# Mutational analysis of a minibinder designed against ribonuclease VapC

The target was ribonuclease VapC from Geodermatophilaceae.

Target sequence: MTLVVDSSAVVAALVNDGPEGDWAREAMEGQPLAAPAHLFVEVSNSLRRNVMAGHLTRDVAALAHHDLAQLRVAVFGFEPFAERVWELHPTVTAYDAAYVALAEELDVPVVTLDRRLARANGPTCTFLTPD

Starting binder sequence: MRRRRRRYRLSEYTLDELQRANKEYQEEYYEELKELGKELEKDIKDSPTREERKETRRKYREKFKELSEEYREFWREYLRELRRAAREERRRER

This is the structural model for those sequences.
């Protein structure tokens, strides 16, 4: 089953050695992945923040960033989803709404570690979380 | 779309052949998913009114649903045959 993956799921799969990382890798294993194009920038920025905060070493983050560039994801442009993204604005950020709108169009779940997103009013897709 | 099974004969495959067939199927599915996404993007640009864009999205939602159903059918058969092939490997090792 195709899965839409958000940046939290991808970051966990790339760098989290604990249970949430194990969950993310297992949830995505063997499944086709889809995402909005901004996924890569979001993950790249998250890796940067973790290095600046001392949560990742520079070497680990560099390897993860290389793996990010190799990640096989069907990338979707913004324009088909622009109206739905705006409809979601009362309860969902535009960054998150793009993942939701894509998942609604494909009729597939969003894989996320963001529990606020998973519980937000507005989305009609299902969410896969580690709970 | 012409993605039903694609004439894989999974029931006769070894574990290695099944894994190779699955890899090939996943690559084909991925390319078709990306192609549909590009087609949706083009048709949205050619849908100047809100109602035309809504209809375009409905059309593609049906196409994505069909592709997903073919994937689920392949995946179900693959898992069944993976279990069969694993049992056969164990028998040969006895």
């Amino acid at each position: 089953m195709t899965l839409v993956v958000d940046s939290s799921a991808v970051v966990a799969a790339l760098v989290n050695d604990g249970p949430e990382g194990d969950w993310a890798r297992e949830a995505m294993e063997g499944q086709p992945l889809a995402a909005p194009a901004h996924l890569f920038v979001e993950v790249s920025n998250s890796l940067r923040r973790n290095v600046m905060a001392g949560h990742l070493t520079r070497d680990v983050a560099a390897l993860a960033h290389h793996d990010l560039a190799q990640l096989r994801v069907a990338v979707f442009g913004f324009e088909p989803f622009a109206e739905r993204v705006w409809e979601l604005h009362p309860t969902v950020t535009a960054y998150d709404a793009a993942y939701v709108a894509l998942a609604e169009e494909l009729d597939v779940p969003v894989v996320t570690l963001d529990r606020r997103l998973a519980r937000a009013n507005g989305p009609t897709c299902t969410f896969l979380t580690p709970d | 779309m012409r993605r039903r099974r694609r004439r894989y004969r999974l029931s006769e495959y070894t574990l290695d052949e099944l894994q190779r067939a699955n890899k090939e199927y996943q690559e084909e599915y991925y390319e078709e998913l990306k192609e549909l996404g590009k087609e949706l993007e083009k048709d949205i640009k050619d849908s100047p009114t809100r109602e035309e864009r809504k209809e375009t999205r409905r059309k593609y939602r049906e196409k994505f649903k069909e592709l997903s159903e073919e994937y689920r059918e392949f995946w179900r058969e693959y898992l069944r045959e993976l279990r069969r092939a694993a049992r056969e490997e164990r028998r040969r090792e006895r």

All structures and effects were computed rather than measured, with each outcome drawn from a comparison of predicted interfaces.

## 1. p.Glu41Arg and p.Arg57Ile

Once p.Glu41Arg and p.Arg57Ile were made in binder helices 1 and 2, respectively, the predicted interaction was undermined. Neither design could be placed reliably on the target, so contacts offered no explanation. The starting design remained the reference, the best design so far and the parent of the next variant.

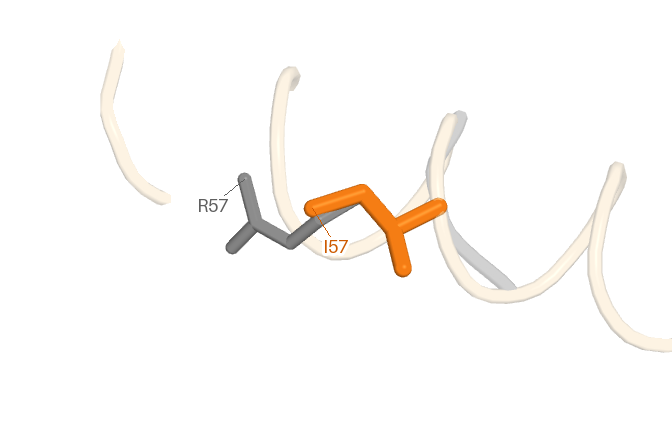
Binder p.Arg57Ile, with the earlier binder superimposed on the new pose (old side chain gray, new orange; target residues, otherwise blue, were too distant to draw). In every panel, a dashed line is a polar contact in that particular model; the text follows the consensus of the predictions, so the two can differ.

## 2. p.Gln26Glu

The model suggested that p.Gln26Glu left affinity lower than before. It added a negative charge to helix 1, but the binding mode remained uncertain and the cause unresolved. Gln26 was kept.

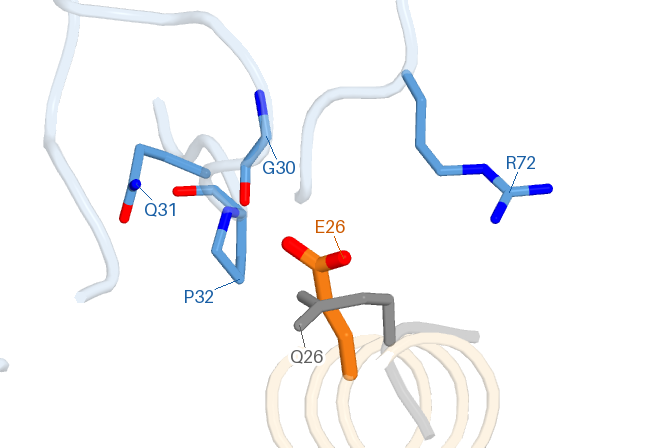
Binder p.Gln26Glu with target Gly30, Gln31, Pro32 and Arg72.

## 3. p.Leu79Gln

Judged against the reference, p.Leu79Gln conferred improved predicted binding and was carried forward. The binder now adopted a defined position on the target. The new glutamine in helix 2 made no persistent contact there, however, so the benefit may have been indirect.

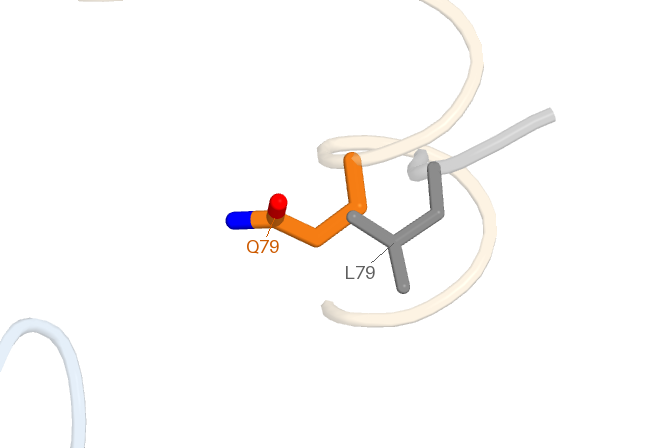
Binder p.Leu79Gln, with no target residue near enough to draw.

## 4. p.Leu40Glu

With p.Leu40Glu in place, the modelled interaction was severely undermined. Leu40 in helix 1 had rested against target Pro80, whereas the variant lacked a reliable placement. A carboxylate was probably a poor partner for the nonpolar proline ring, and leucine was retained.

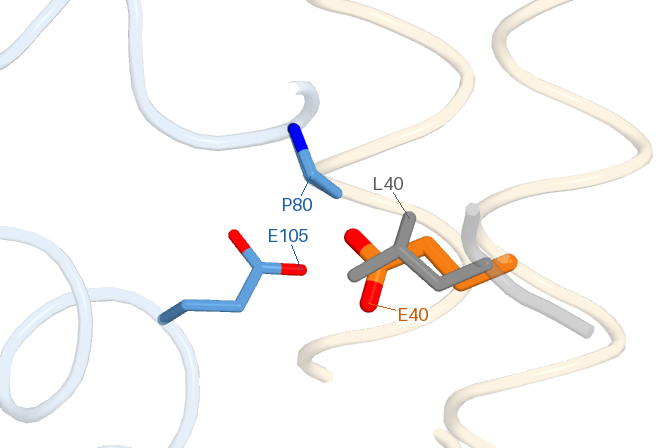
Binder p.Leu40Glu, superimposed on the earlier pose, with target Pro80 and Glu105.

## 5. p.Phe64Pro

The model indicated that p.Phe64Pro left affinity far lower. Phe64 in helix 2 had lain against target Phe76, Glu105 and Leu106, and without it the binding mode became uncertain. Proline removed the aromatic surface and may also have distorted the helix. The reference was unchanged.

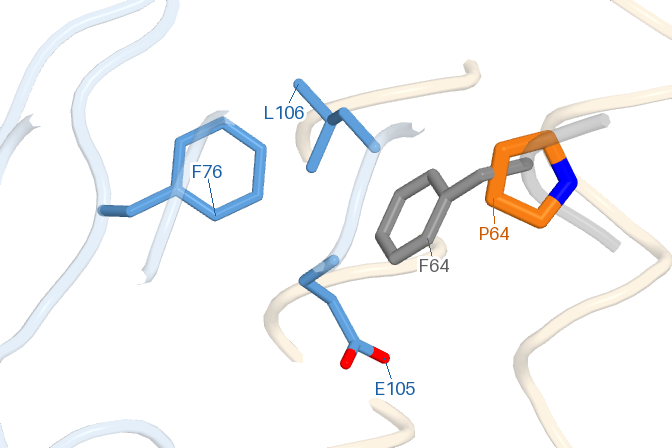
Binder p.Phe64Pro, superimposed on the earlier pose, with target Phe76, Glu105 and Leu106.

## 6. p.Arg53Val

Relative to the reference, p.Arg53Val diminished predicted binding. Arg53 in helix 2 had formed a salt bridge with target Glu83, which a short, uncharged valine could not replace. That loss plausibly explained the uncertain placement of the variant, which was discarded.

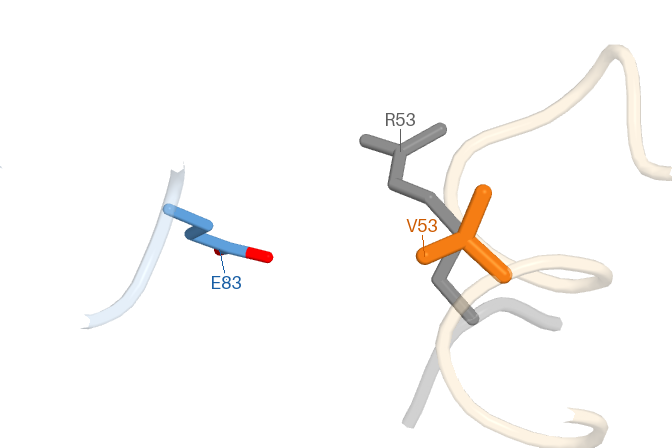
Binder p.Arg53Val with target Glu83.

## 7. p.Tyr71Phe

Once p.Tyr71Phe was made, the predicted interaction was greatly strengthened, and the variant became the reference. Either ring at this helix 2 position lay against target Met1 and Pro32. Removing the hydroxyl ended its hydrogen bond to the target Gly30 backbone, which bonded to binder Gln26 instead. The site appeared to prefer a wholly nonpolar ring.

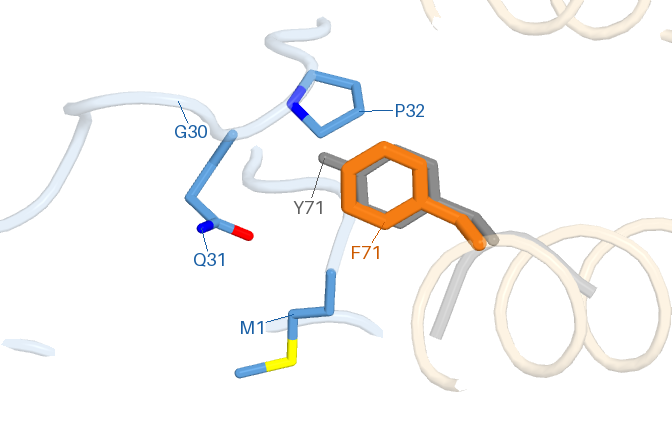
Binder p.Tyr71Phe with target Met1, Gly30, Gln31 and Pro32.

## 8. p.Glu27Asp

The model suggested that p.Glu27Asp raised affinity, and the mutation was retained. Glu27 in helix 1 had only grazed target Arg72, whereas aspartate formed a salt bridge with it. The shorter side chain presumably positioned the charge better, outweighing lost packing between binder Arg57 and target Glu105.

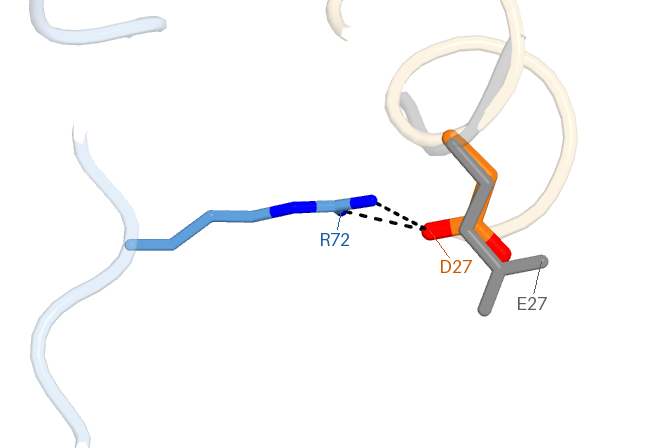
Binder p.Glu27Asp with target Arg72.

## 9. p.Arg57Tyr and p.Arg72Tyr

Judged against the reference, p.Arg57Tyr with p.Arg72Tyr sharply diminished predicted binding. In helix 2, binder Arg57 had paired with the charge of target Glu83, and binder Arg72 had leaned against target Met1. The variant had no dependable placement and was dropped. Losing the salt bridge may have contributed, but neither mutation was tested alone.

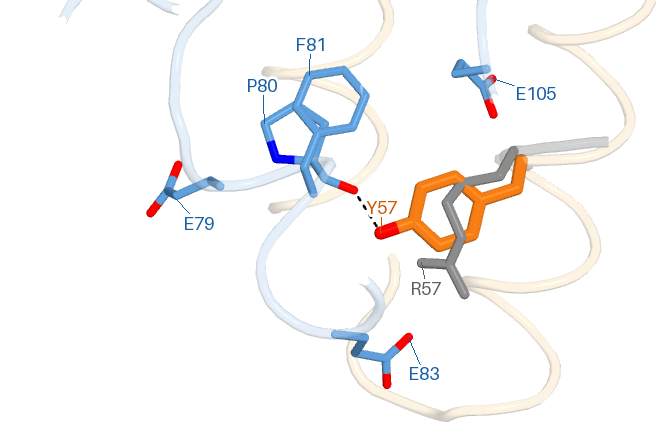
Binder p.Arg57Tyr with target Glu79, Pro80, Phe81, Glu83 and Glu105.

## 10. p.Gln26Gly and p.Phe71Trp

After p.Gln26Gly and p.Phe71Trp were introduced, the computed interaction was much weaker. Binder position 26 exchanged its hydrogen bond to target Gly30 for a backbone hydrogen bond with target Arg72. Trp71 still met target Met1 and Pro32 and added a hydrogen bond to Gln31, while binder Lys34 reached target Ala74. These contacts did not explain the decline, for which glycine's flexibility or tryptophan's bulk could have been responsible. Neither was kept.

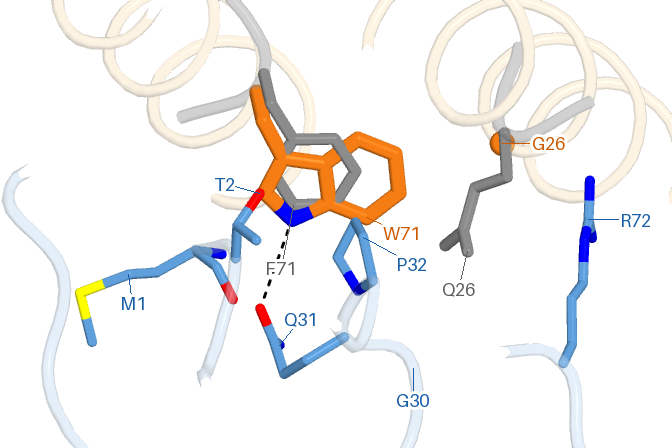
Binder p.Phe71Trp and p.Gln26Gly with target Met1, Thr2, Gly30, Gln31, Pro32 and Arg72.

## 11. p.Leu33Asp and p.Leu40Met

According to the model, p.Leu33Asp with p.Leu40Met left affinity far lower. In helix 1, Leu33 had covered target Ala74 and Phe76, and Leu40 had met target Pro80 and Glu105. The variant lost its defined binding mode and was rejected. Placing aspartate against a nonpolar surface was a plausible cause, although its effect was inseparable from that of methionine.

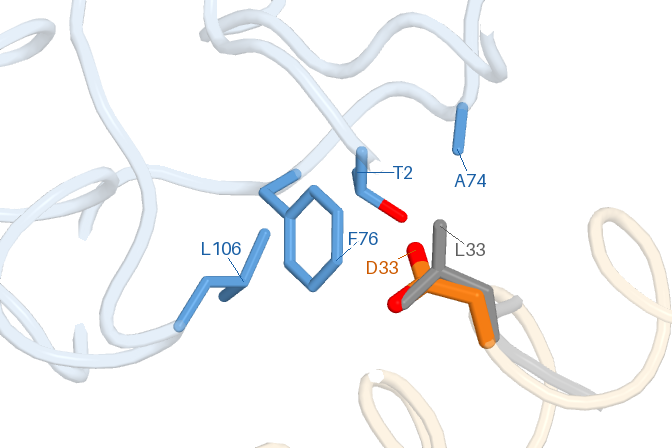
Binder p.Leu33Asp, superimposed on the earlier pose, with target Thr2, Ala74, Phe76 and Leu106.

## 12. p.Phe64Leu

Compared with the reference, p.Phe64Leu greatly diminished predicted binding and was discarded. Leucine still touched target Leu106 but no longer reached Phe76 or Glu105. Binder Arg57 gained packing against target Glu105, but binder Arg61 lost its backbone hydrogen bond there, and binder Arg72 parted from target Met1. Because leucine suits helices, the result pointed to a need for the larger aromatic ring.

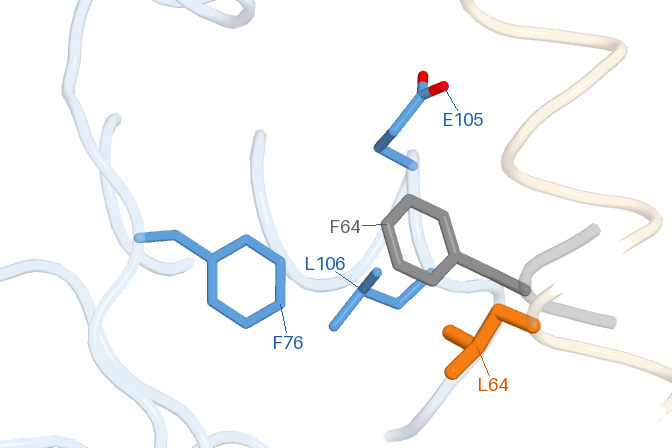
Binder p.Phe64Leu with target Phe76, Glu105 and Leu106.

## 13. p.Phe71Tyr

Once p.Phe71Tyr was made, the predicted interaction was weakened. The restored hydroxyl again bonded to the target Gly30 backbone, while binder Gln26 lost that bond and binder Arg72 lost contact with target Met1. The hydroxyl thus seemed to displace other interactions, and Phe71 stayed.

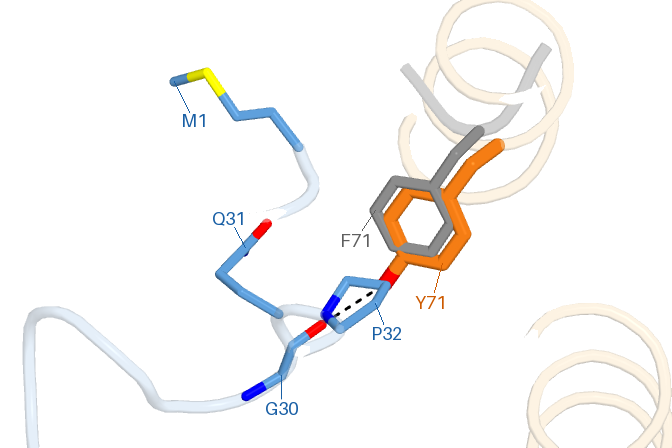
Binder p.Phe71Tyr with target Met1, Gly30, Gln31 and Pro32.

## 14. p.Gln26Leu

The model suggested that p.Gln26Leu left affinity about where it was. Leucine gave up the hydrogen bond to target Gly30 and settled against Pro32, while binder Arg57 gained contact with target Glu105. The added packing may have offset the lost bond. The reference kept Gln26.

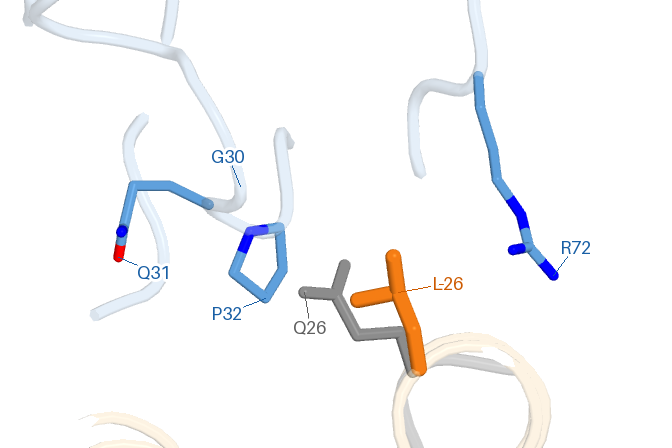
Binder p.Gln26Leu with target Gly30, Gln31, Pro32 and Arg72.

## 15. p.Trp75Asn

Judged against the reference, p.Trp75Asn conferred diminished predicted binding and was not adopted. Trp75 in helix 2 had lain across target Gly30 and Gln31. Asparagine made no lasting contact, probably because it was too small to span the gap.

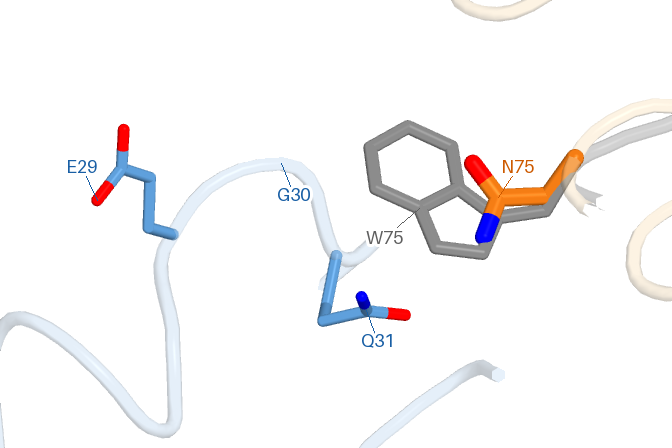
Binder p.Trp75Asn with target Glu29, Gly30 and Gln31.

## 16. p.Phe71Thr

With p.Phe71Thr in place, the modelled interaction was severely undermined. Threonine lost contact with target Pro32 and merely brushed Met1, and the bond from binder Gln26 to target Gly30 disappeared. A small polar residue apparently could not fill the space occupied by phenylalanine, which was retained.

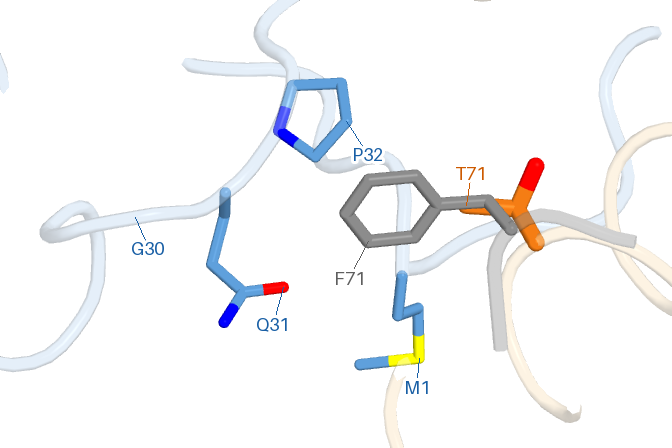
Binder p.Phe71Thr with target Met1, Gly30, Gln31 and Pro32.

## 17. p.Arg50Glu

The model indicated that p.Arg50Glu left affinity essentially unchanged. This helix 2 mutation removed a salt bridge to target Glu87 and put a like charge near target Glu83, while binder Arg57 gained packing against target Glu105. The contacts did not readily explain this tolerance, although solvent can screen peripheral charges. The reference kept Arg50.

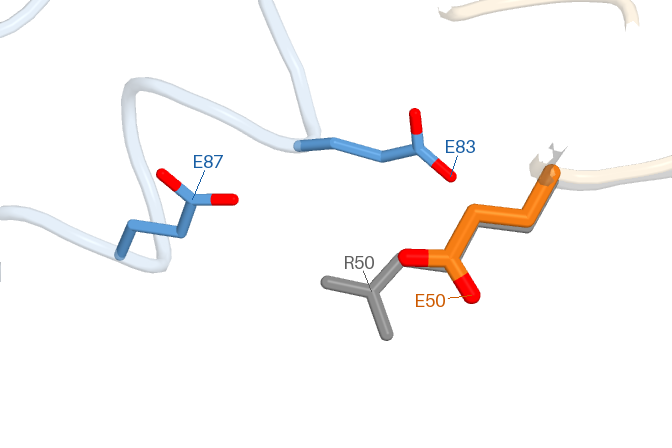
Binder p.Arg50Glu with target Glu83 and Glu87.

## 18. p.Lys34Glu and p.Tyr60Phe

Relative to the reference, p.Lys34Glu with p.Tyr60Phe improved predicted binding, and both were carried forward. In helix 1, Lys34 had lacked a stable partner, whereas Glu34 formed a salt bridge with target Arg72 and touched Ala74. In helix 2, Tyr60 had only skimmed target Glu105, whereas Phe60 nestled among target Phe76, Glu105 and Leu106.

Nearby, binder Arg57 gained a hydrogen bond to the target Pro80 backbone, plus packing and a salt bridge with target Glu105. Binder Arg61 lost its backbone hydrogen bond with that glutamate, and binder Phe64 withdrew from target Phe76 and Glu105. Charge pairing and nonpolar burial could each have helped, but their contributions were not separated.

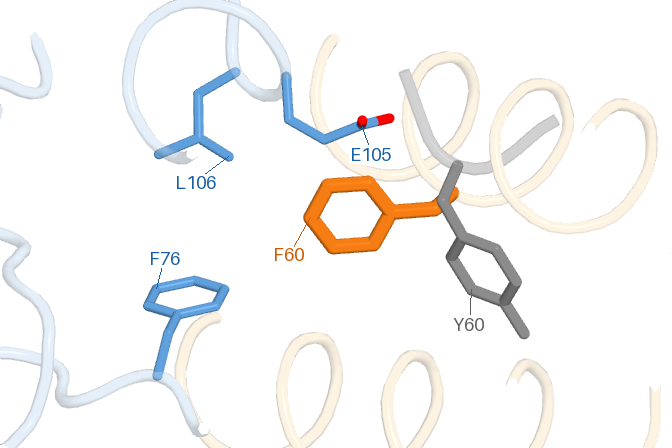
Binder p.Tyr60Phe with target Phe76, Glu105 and Leu106.

## 19. p.Leu33Tyr

Once p.Leu33Tyr was made, the predicted interaction was greatly weakened. Tyrosine stayed against target Ala74 but met Pro32 in place of Phe76. Binder Glu34 traded its salt bridge with target Arg72 for a hydrogen bond to the target Val75 backbone. Target Thr2 bonded to binder Ser68 instead of Tyr29, and binder Gln26 released target Gly30. The bulkier residue seemed to have shifted the interface, and Leu33 was kept.

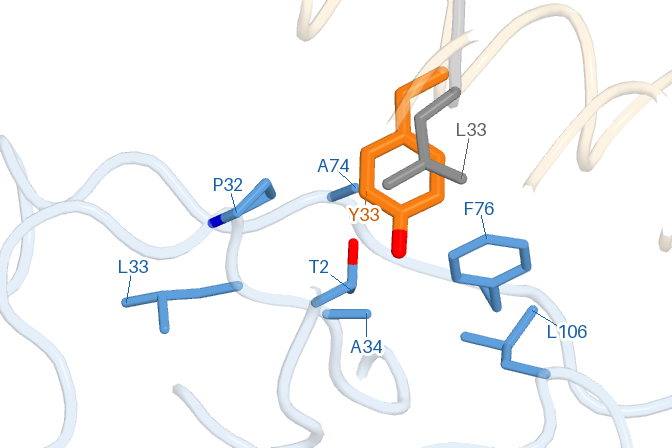
Binder p.Leu33Tyr with target residues including Thr2, Pro32, Ala74 and Phe76.

## Final design and predicted preferences of the target

The best design combined p.Glu27Asp, p.Lys34Glu, p.Tyr60Phe, p.Tyr71Phe and p.Leu79Gln. Its interface was modelled with confidence, and its predicted binding far exceeded that of the starting design.

Final binder sequence: MRRRRRRYRLSEYTLDELQRANKEYQDEYYEELEELGKELEKDIKDSPTREERKETRRKFREKFKELSEEFREFWREYQRELRRAAREERRRER

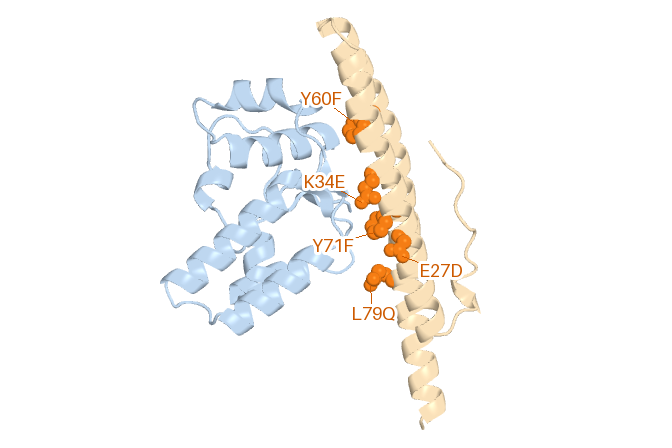
The final complex, with the target pale blue, the binder pale orange and side chains differing from the start as orange spheres.

The predictions favored a closely fitted nonpolar core. Binder Leu33 covered target Ala74 and Phe76, binder Leu40 met target Pro80, and binder Phe60 and Phe64 shared the surface around target Leu106. Phenylalanine was the best residue tried at binder position 71, against target Met1 and Pro32, and the large Trp75 reached target Gly30.

Around this core, the predictions favored complementary charges, with binder Asp27 and Glu34 facing target Arg72, and binder Arg53, Arg57 and Arg61 facing the acidic patch of target Glu83 and Glu105. Support for Glu34 and Phe60 came only from their joint introduction. Binder Tyr29, Tyr30 and Arg61 also lined the interface but were never varied, while position 26 tolerated leucine and position 50 tolerated glutamate.

The predictions disfavored a negative charge at binder position 40, tyrosine at 33, valine at 53, smaller replacements for the rings at 64, 71 and 75, and a hydroxyl on the ring at 71, even though it supplied a hydrogen bond.